# Nanobody replacements against an excisionase family protein

The target is a bacterial excisionase family DNA binding protein: MRSAPKPASVTIAELAEQWGCSDKTVRRLISSGQLPAYRVGKRLIRILQEDADSFARRIPSAKVVA

The starting nanobody, numbered sequentially along its chain: QVQLVESGGGLVQPGGSLRLSCAASGRDVSRYSSYANAWFRQAPGQGLEAVATIDSSGSETYYADSVKGRFTISRDNSKNTLYLQMNSLRAEDTAVYYCAALEEYSSKDDYWGQGTLVTVSS

The predicted pose of the binder on its target:
């Protein structure tokens, strides 16, 4: 039996580290609407881990590079 | 060292209202006022969705388009409690609602509640 995933979110910098890409690459994906994100306060952007994983699964080849 | 407990969920008819609460407690609860807070939800068979966020001072809020105008997030730092006022509820609002305390610089120190179920059904 597989347990339900716990809610989790990451900062832009954390996701860039996960993916091995620049912060700018992550920001571009957010601004283009390809990667869902939500704002916390004036400057903080968070990305749900499951949205990040879902985006990565949709890539037909290695496209998450600057 | 911070525990979050949601309450206020239940069964409600379409068009109705509910108010969810998220009480923070624990050894480090005095630091609650430095966290930003958020409500998330997960409908049956769906992924997790951010519903509303509020910064640590309570002055900056954000809402998902699907709830804008119907839901209001607020916080009371003197009671270490986060609220979600849900009005004009619809069947599609049926979900488990989670509260979160989010650290501004790193997700490693975030805290999440265990969820409270909201069912909107006639």

All structures and outcomes here are computed predictions, not experimental measurements.

## CDR2 and CDR3 around the target's Val40

Trial 1, T53N/L102D, ranks lower than the starting design, which remains the reference (the best design so far). Before the change, binder Thr53 rests against target Tyr38, Arg39 and Val40 and hydrogen-bonds to the Arg39 backbone, while binder Leu102 lies against target Val40 and Arg46. The variant cannot be placed reliably, and neither replacement can be blamed alone.

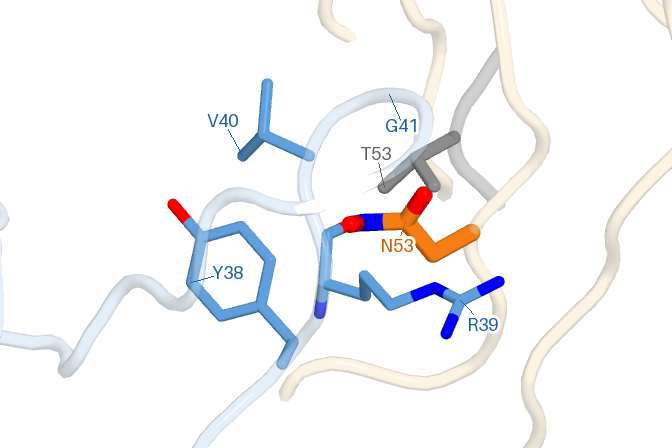
T53N beside target Tyr38, Arg39, Val40 and Gly41, with the old side chain gray, the new one orange and target residues blue. Throughout, dashed lines are the polar contacts of just the one model drawn; the discussion ignores those that don't recur across predictions.

In trial 2, L102Q is predicted to be harmless but no improvement, so Leu102 stays. Its contacts with target Val40 and Arg46 may not require a strictly hydrophobic side chain, though the glutamine variant's pose is uncertain.

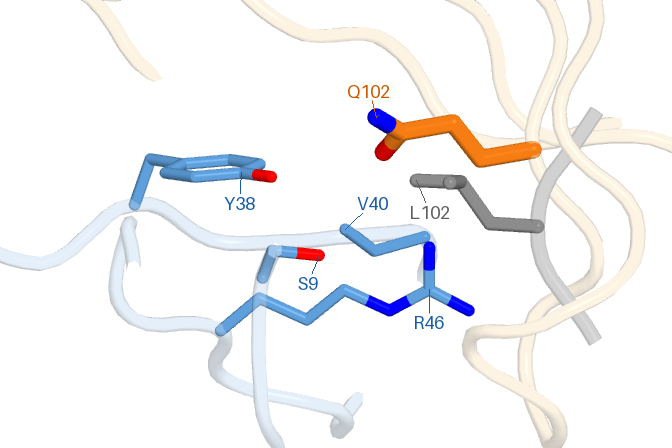
L102Q near target Ser9, Tyr38, Val40 and Arg46.

Trial 3, L102K, ranks about level with the reference and is not kept. Even a positive charge seems tolerated in place of the leucine beside target Arg46, but without a dependable pose the lysine's contacts are unknown.

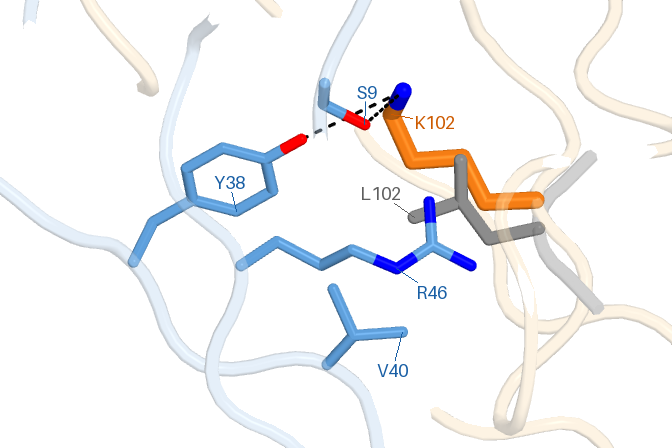
L102K near target Ser9, Tyr38, Val40 and Arg46.

## CDR3 near the target's Glu14 and Arg46

Trial 4, S106G/K108P, is predicted to strengthen binding and becomes the reference. Binder Ser106 grazes target Glu14 and Arg46, and binder Lys108 grazes Glu14. Afterwards, Gly106 only brushes Arg46, and Pro108 has no consistent partner.

The pose also shifts: binder Tyr62 settles against target Tyr38, and binder Tyr98 and Trp112 against target Pro5. Binder Thr53 leaves target Val40, and binder Ser107 gives up hydrogen bonds to target Ser9 and Glu14. Glycine permits unusual backbone angles and proline restricts them, so the pair may reshape the loop.

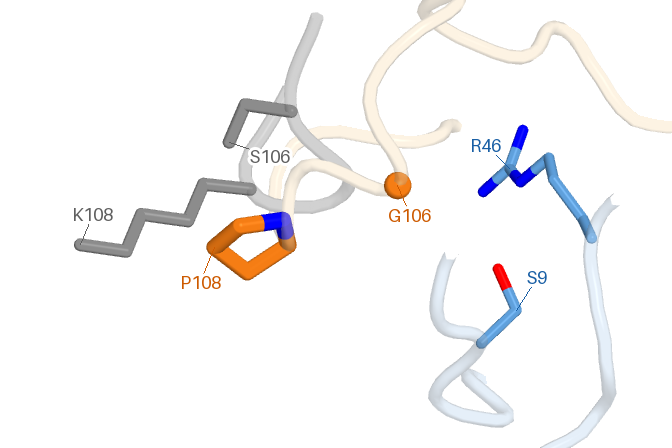
S106G/K108P with target Ser9 and Arg46, the old binder overlaid on the new pose.

With Y105D, trial 5 ranks higher and is carried forward. Both side chains only skim target Leu44. The binder's Gly106 backbone gains a hydrogen bond to target Arg46, while binder Glu103 and Asp110 lose their links to that arginine and binder Glu60 leaves target Gly41. A negative charge plausibly suits this basic neighborhood, although no salt bridge from Asp105 appears in this comparison.

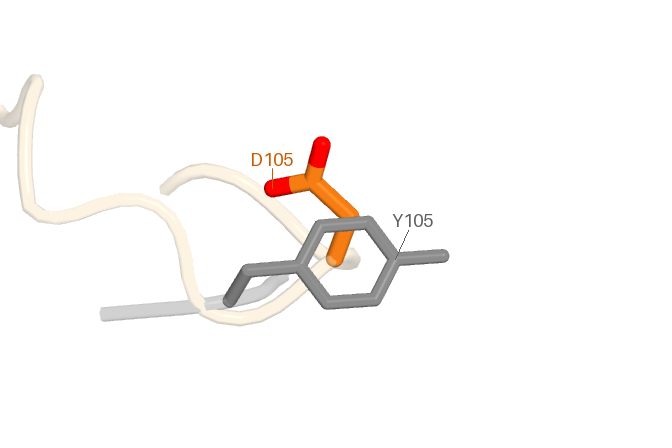
Y105D, with the old binder overlaid on the new pose and no target residue near enough to draw.

## CDR2 along the target's Tyr38 to Lys42

Trial 6, T53D, is predicted to bind far more weakly and is dropped. Binder Thr53 lies against target Arg39 and hydrogen-bonds to its backbone, whereas the aspartate variant has no trustworthy pose. A nearby arginine does not guarantee a salt bridge, and burying a carboxylate against the backbone could be costly.

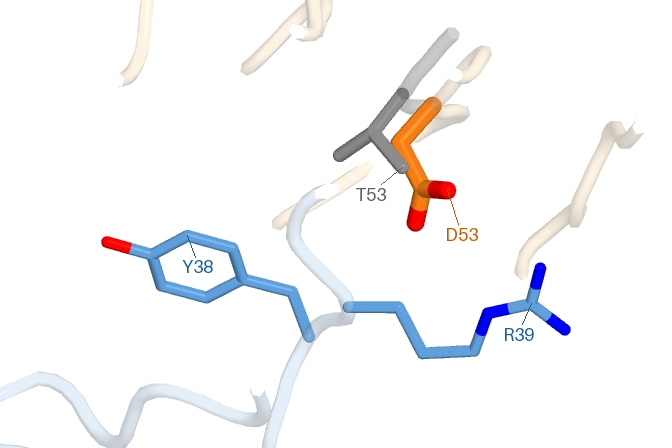
T53D beside target Tyr38 and Arg39.

S59D, in trial 7, leaves the ranking essentially unchanged, so the serine stays. Its hydrogen bond to target Lys42 becomes a glancing contact, and binder Glu60 and Thr61 lose a salt bridge and a backbone hydrogen bond, respectively, to target Arg39. General charge attraction may offset those losses.

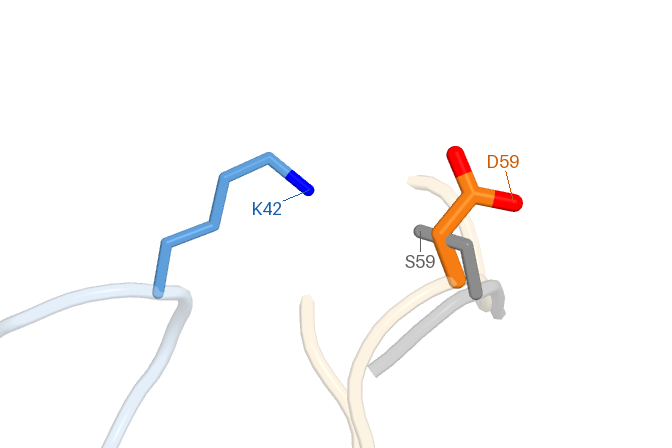
S59D beside target Lys42.

## CDR3 and CDR1

Trial 8, E104M, is more likely to bind, by the model, and becomes the reference. Binder Glu104 sits against target Gly41, while methionine lightly touches target Val40, Gly41 and Leu44. Binder Tyr62 gains contact with Gly41 but loses its hydrogen bond to target Ala37, and binder Glu60 and Thr61 lose their bonds to target Arg39. A flexible, uncharged side chain probably suits this nonpolar patch better than a carboxylate.

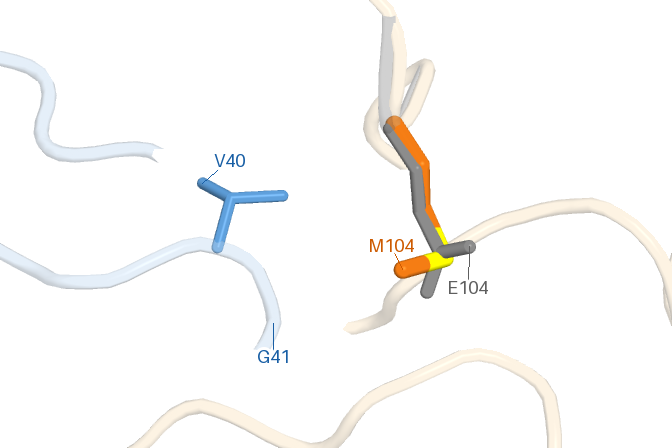
E104M beside target Val40 and Gly41.

In trial 9, Y32F is predicted to be harmful and is discarded. Neither ring makes lasting contact with the target, although binder Thr53 loses its packing against target Tyr38. The contacts do not explain why this CDR1 hydroxyl matters.

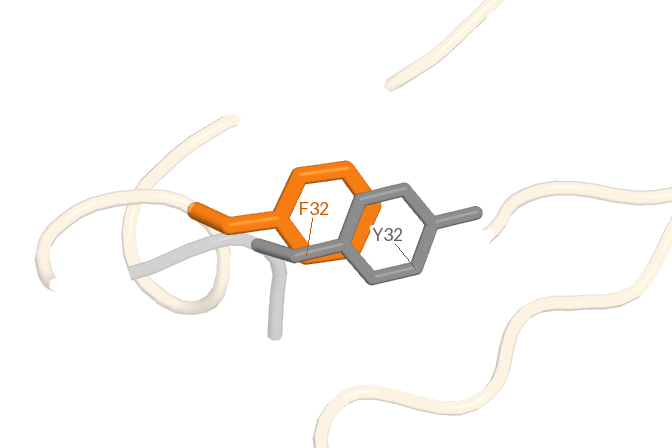
Y32F, with no target residue near enough to draw.

Trial 10, L102I/E103P, ranks lower, leaving the reference in place. Binder Leu102 presses on target Val40, whereas isoleucine only grazes target Tyr38, Val40 and Arg46. Binder position 103 trades faint contacts with target Val40 and Leu44 for one with Arg46. Binder Tyr62 gains a hydrogen bond to the target's Gly41 backbone, but binder Thr53 leaves Tyr38. Either looser packing or a stiffened loop could be responsible.

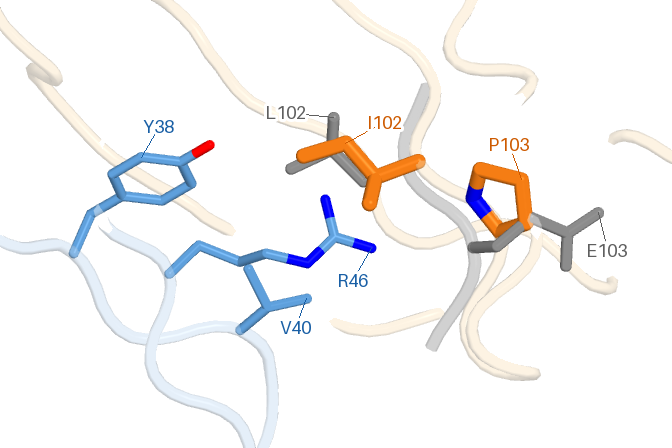
L102I/E103P near target Tyr38, Val40 and Arg46.

G106S, in trial 11, is predicted to weaken binding greatly, so glycine stays. The backbone hydrogen bond from binder Gly106 to target Arg46 gives way to a serine hydrogen bond with target Glu14. Binder Glu103 regains its backbone bond to Arg46, and binder Tyr62 moves from target Gly41 to Ala37 and Tyr38. These new bonds do not rescue the design, suggesting that the loop needs glycine's small size or backbone freedom.

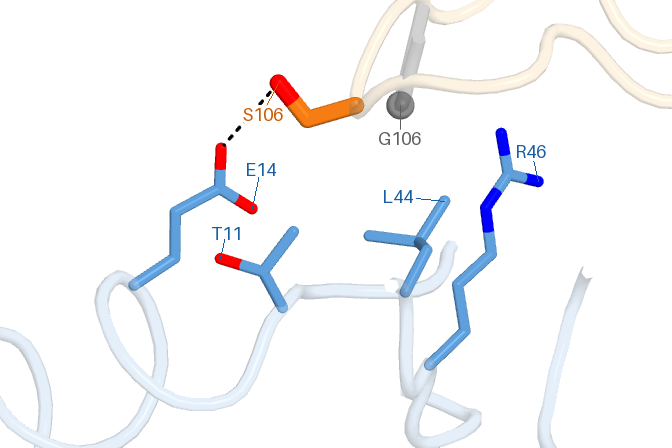
G106S among target Thr11, Glu14, Leu44 and Arg46.

## Side chains facing the target's Arg39 to Gly41

Trial 12, T53Q, ranks far lower and is set aside. Binder Thr53 fits against target Tyr38 and Arg39 while bonding to the Arg39 backbone. Glutamine can also form hydrogen bonds but may be too long here; no reliable pose is available to check this.

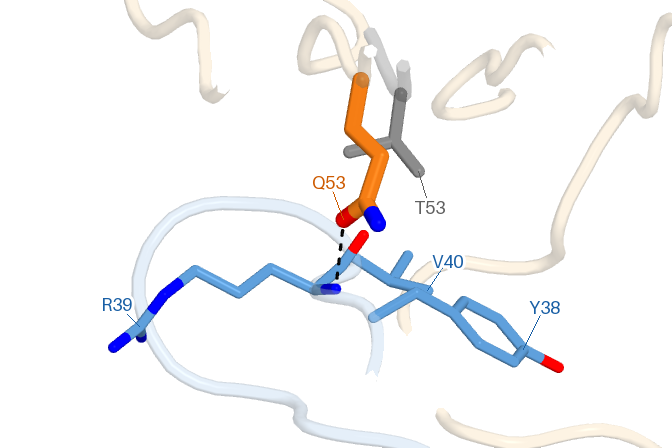
T53Q beside target Tyr38, Arg39 and Val40.

By the model, Y62I/M104Y in trial 13 is much less likely to bind, and neither replacement is kept. In the reference, binder Tyr62 lies against target Arg39 and Gly41, and binder Met104 skims target Val40, Gly41 and Leu44. The variant's placement is uncertain, and the damage could come from removing one ring, adding the other, or both.

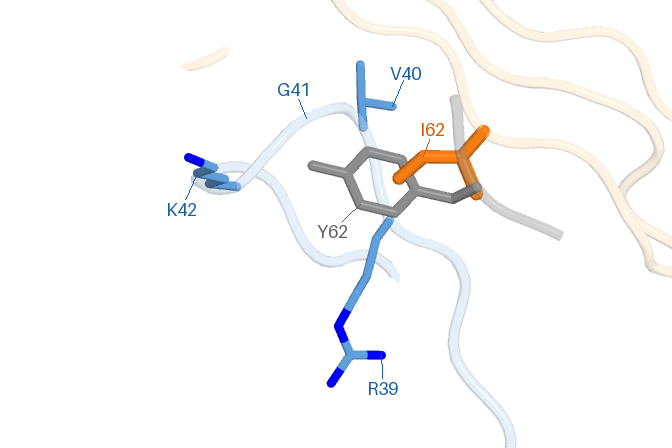
Y62I near target Arg39, Val40, Gly41 and Lys42.

Trial 14, M104W, is predicted to bind more weakly, so methionine remains. Tryptophan keeps the light contacts with target Val40 and Leu44 but not Gly41, and binder Thr53 loses its packing against target Tyr38. A bulky, rigid ring may fit this patch less well than a flexible chain.

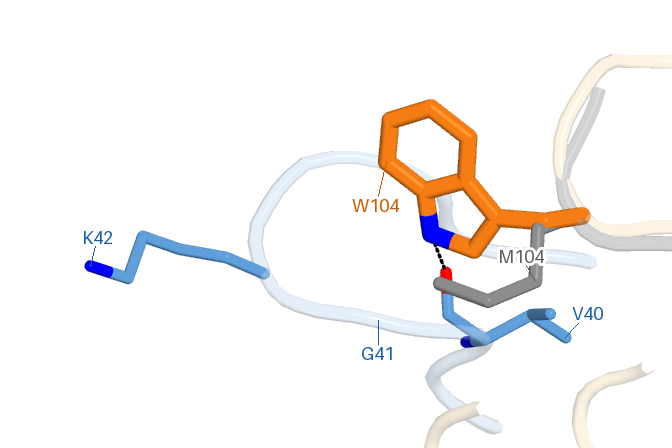
M104W near target Val40, Gly41 and Lys42.

In trial 15, T53V is predicted to be very harmful and is rejected. Valine rests on target Val40, without threonine's packing against target Tyr38 and Arg39 or its hydrogen bond to the Arg39 backbone. Binder Val96 and Gln114 also lose contact with target Arg2. Valine has nearly threonine's shape, with a methyl in place of the hydroxyl, so this comparison points to the hydrogen bond as important.

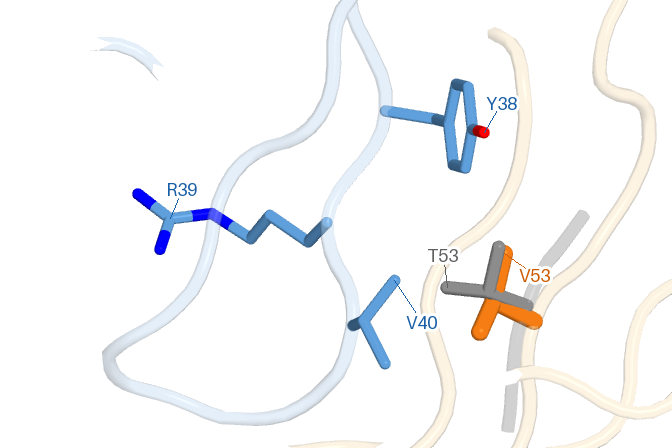
T53V beside target Tyr38, Arg39 and Val40.

## The base of CDR3

Trial 16, D110G, is predicted to bind more tightly and is kept. Binder Asp110 has no stable target partner by this stage, whereas Gly110 makes a backbone hydrogen bond to target Lys6. Binder Thr53 shifts its packing from target Arg39 to Val40. Binder Glu60 takes over contact with target Gly41 from binder Tyr62, which bonds to the target's Ala37 backbone, and binder Leu48 loses its backbone bond to target Glu50. Removing an unpaired side chain may let the loop approach the target's N-terminal segment.

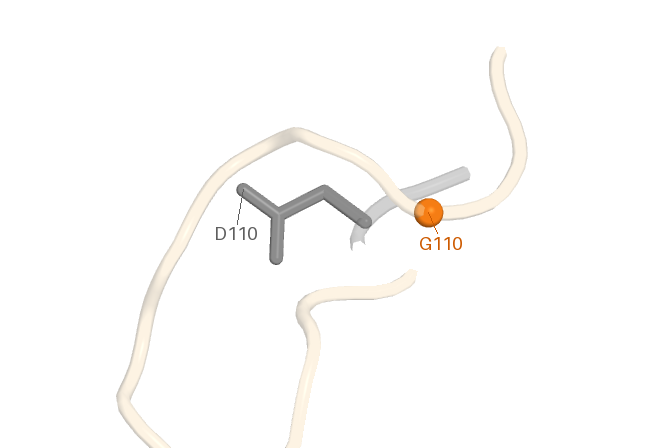
D110G, with no target residue near enough to draw.

## The whole interface

The best design carries E104M/Y105D/S106G/K108P/D110G and ranks far higher than the start, with a confidently predicted interface: QVQLVESGGGLVQPGGSLRLSCAASGRDVSRYSSYANAWFRQAPGQGLEAVATIDSSGSETYYADSVKGRFTISRDNSKNTLYLQMNSLRAEDTAVYYCAALEMDGSPDGYWGQGTLVTVSS

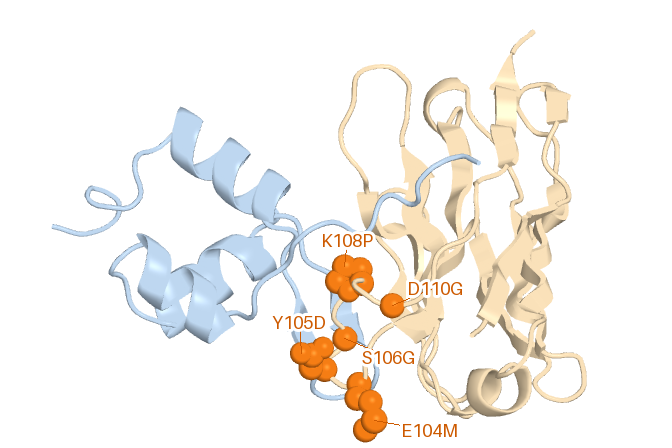
The final complex, with the target pale blue, the binder pale orange and side chains that differ from the start as orange spheres.

The predictions favor a binder that covers the target's Tyr38 to Val40 strand, here using binder Phe40, Ala50, Thr53, Tyr62 and Leu102, with Glu60 on the adjoining target loop. Position 53 does best with threonine, apparently for its compact shape and hydroxyl. Binder Leu48, Tyr98, Pro108 and Trp112 supply nonpolar and aromatic surface around target Pro5 and Pro7, although the framework positions are untested.

In CDR3, the predictions favor flexible, nonpolar methionine at 104 and aspartate at 105, which forms a salt bridge with target Arg46 in the final model. They also favor glycines at 106 and 110, whose backbones bond there to target Tyr38 and Lys6, respectively. Position 102 tolerates glutamine or lysine, at least in the starting design. The replacements to avoid, by the model, are aspartate, glutamine or valine at 53, serine at 106, tryptophan at 104 and phenylalanine at 32.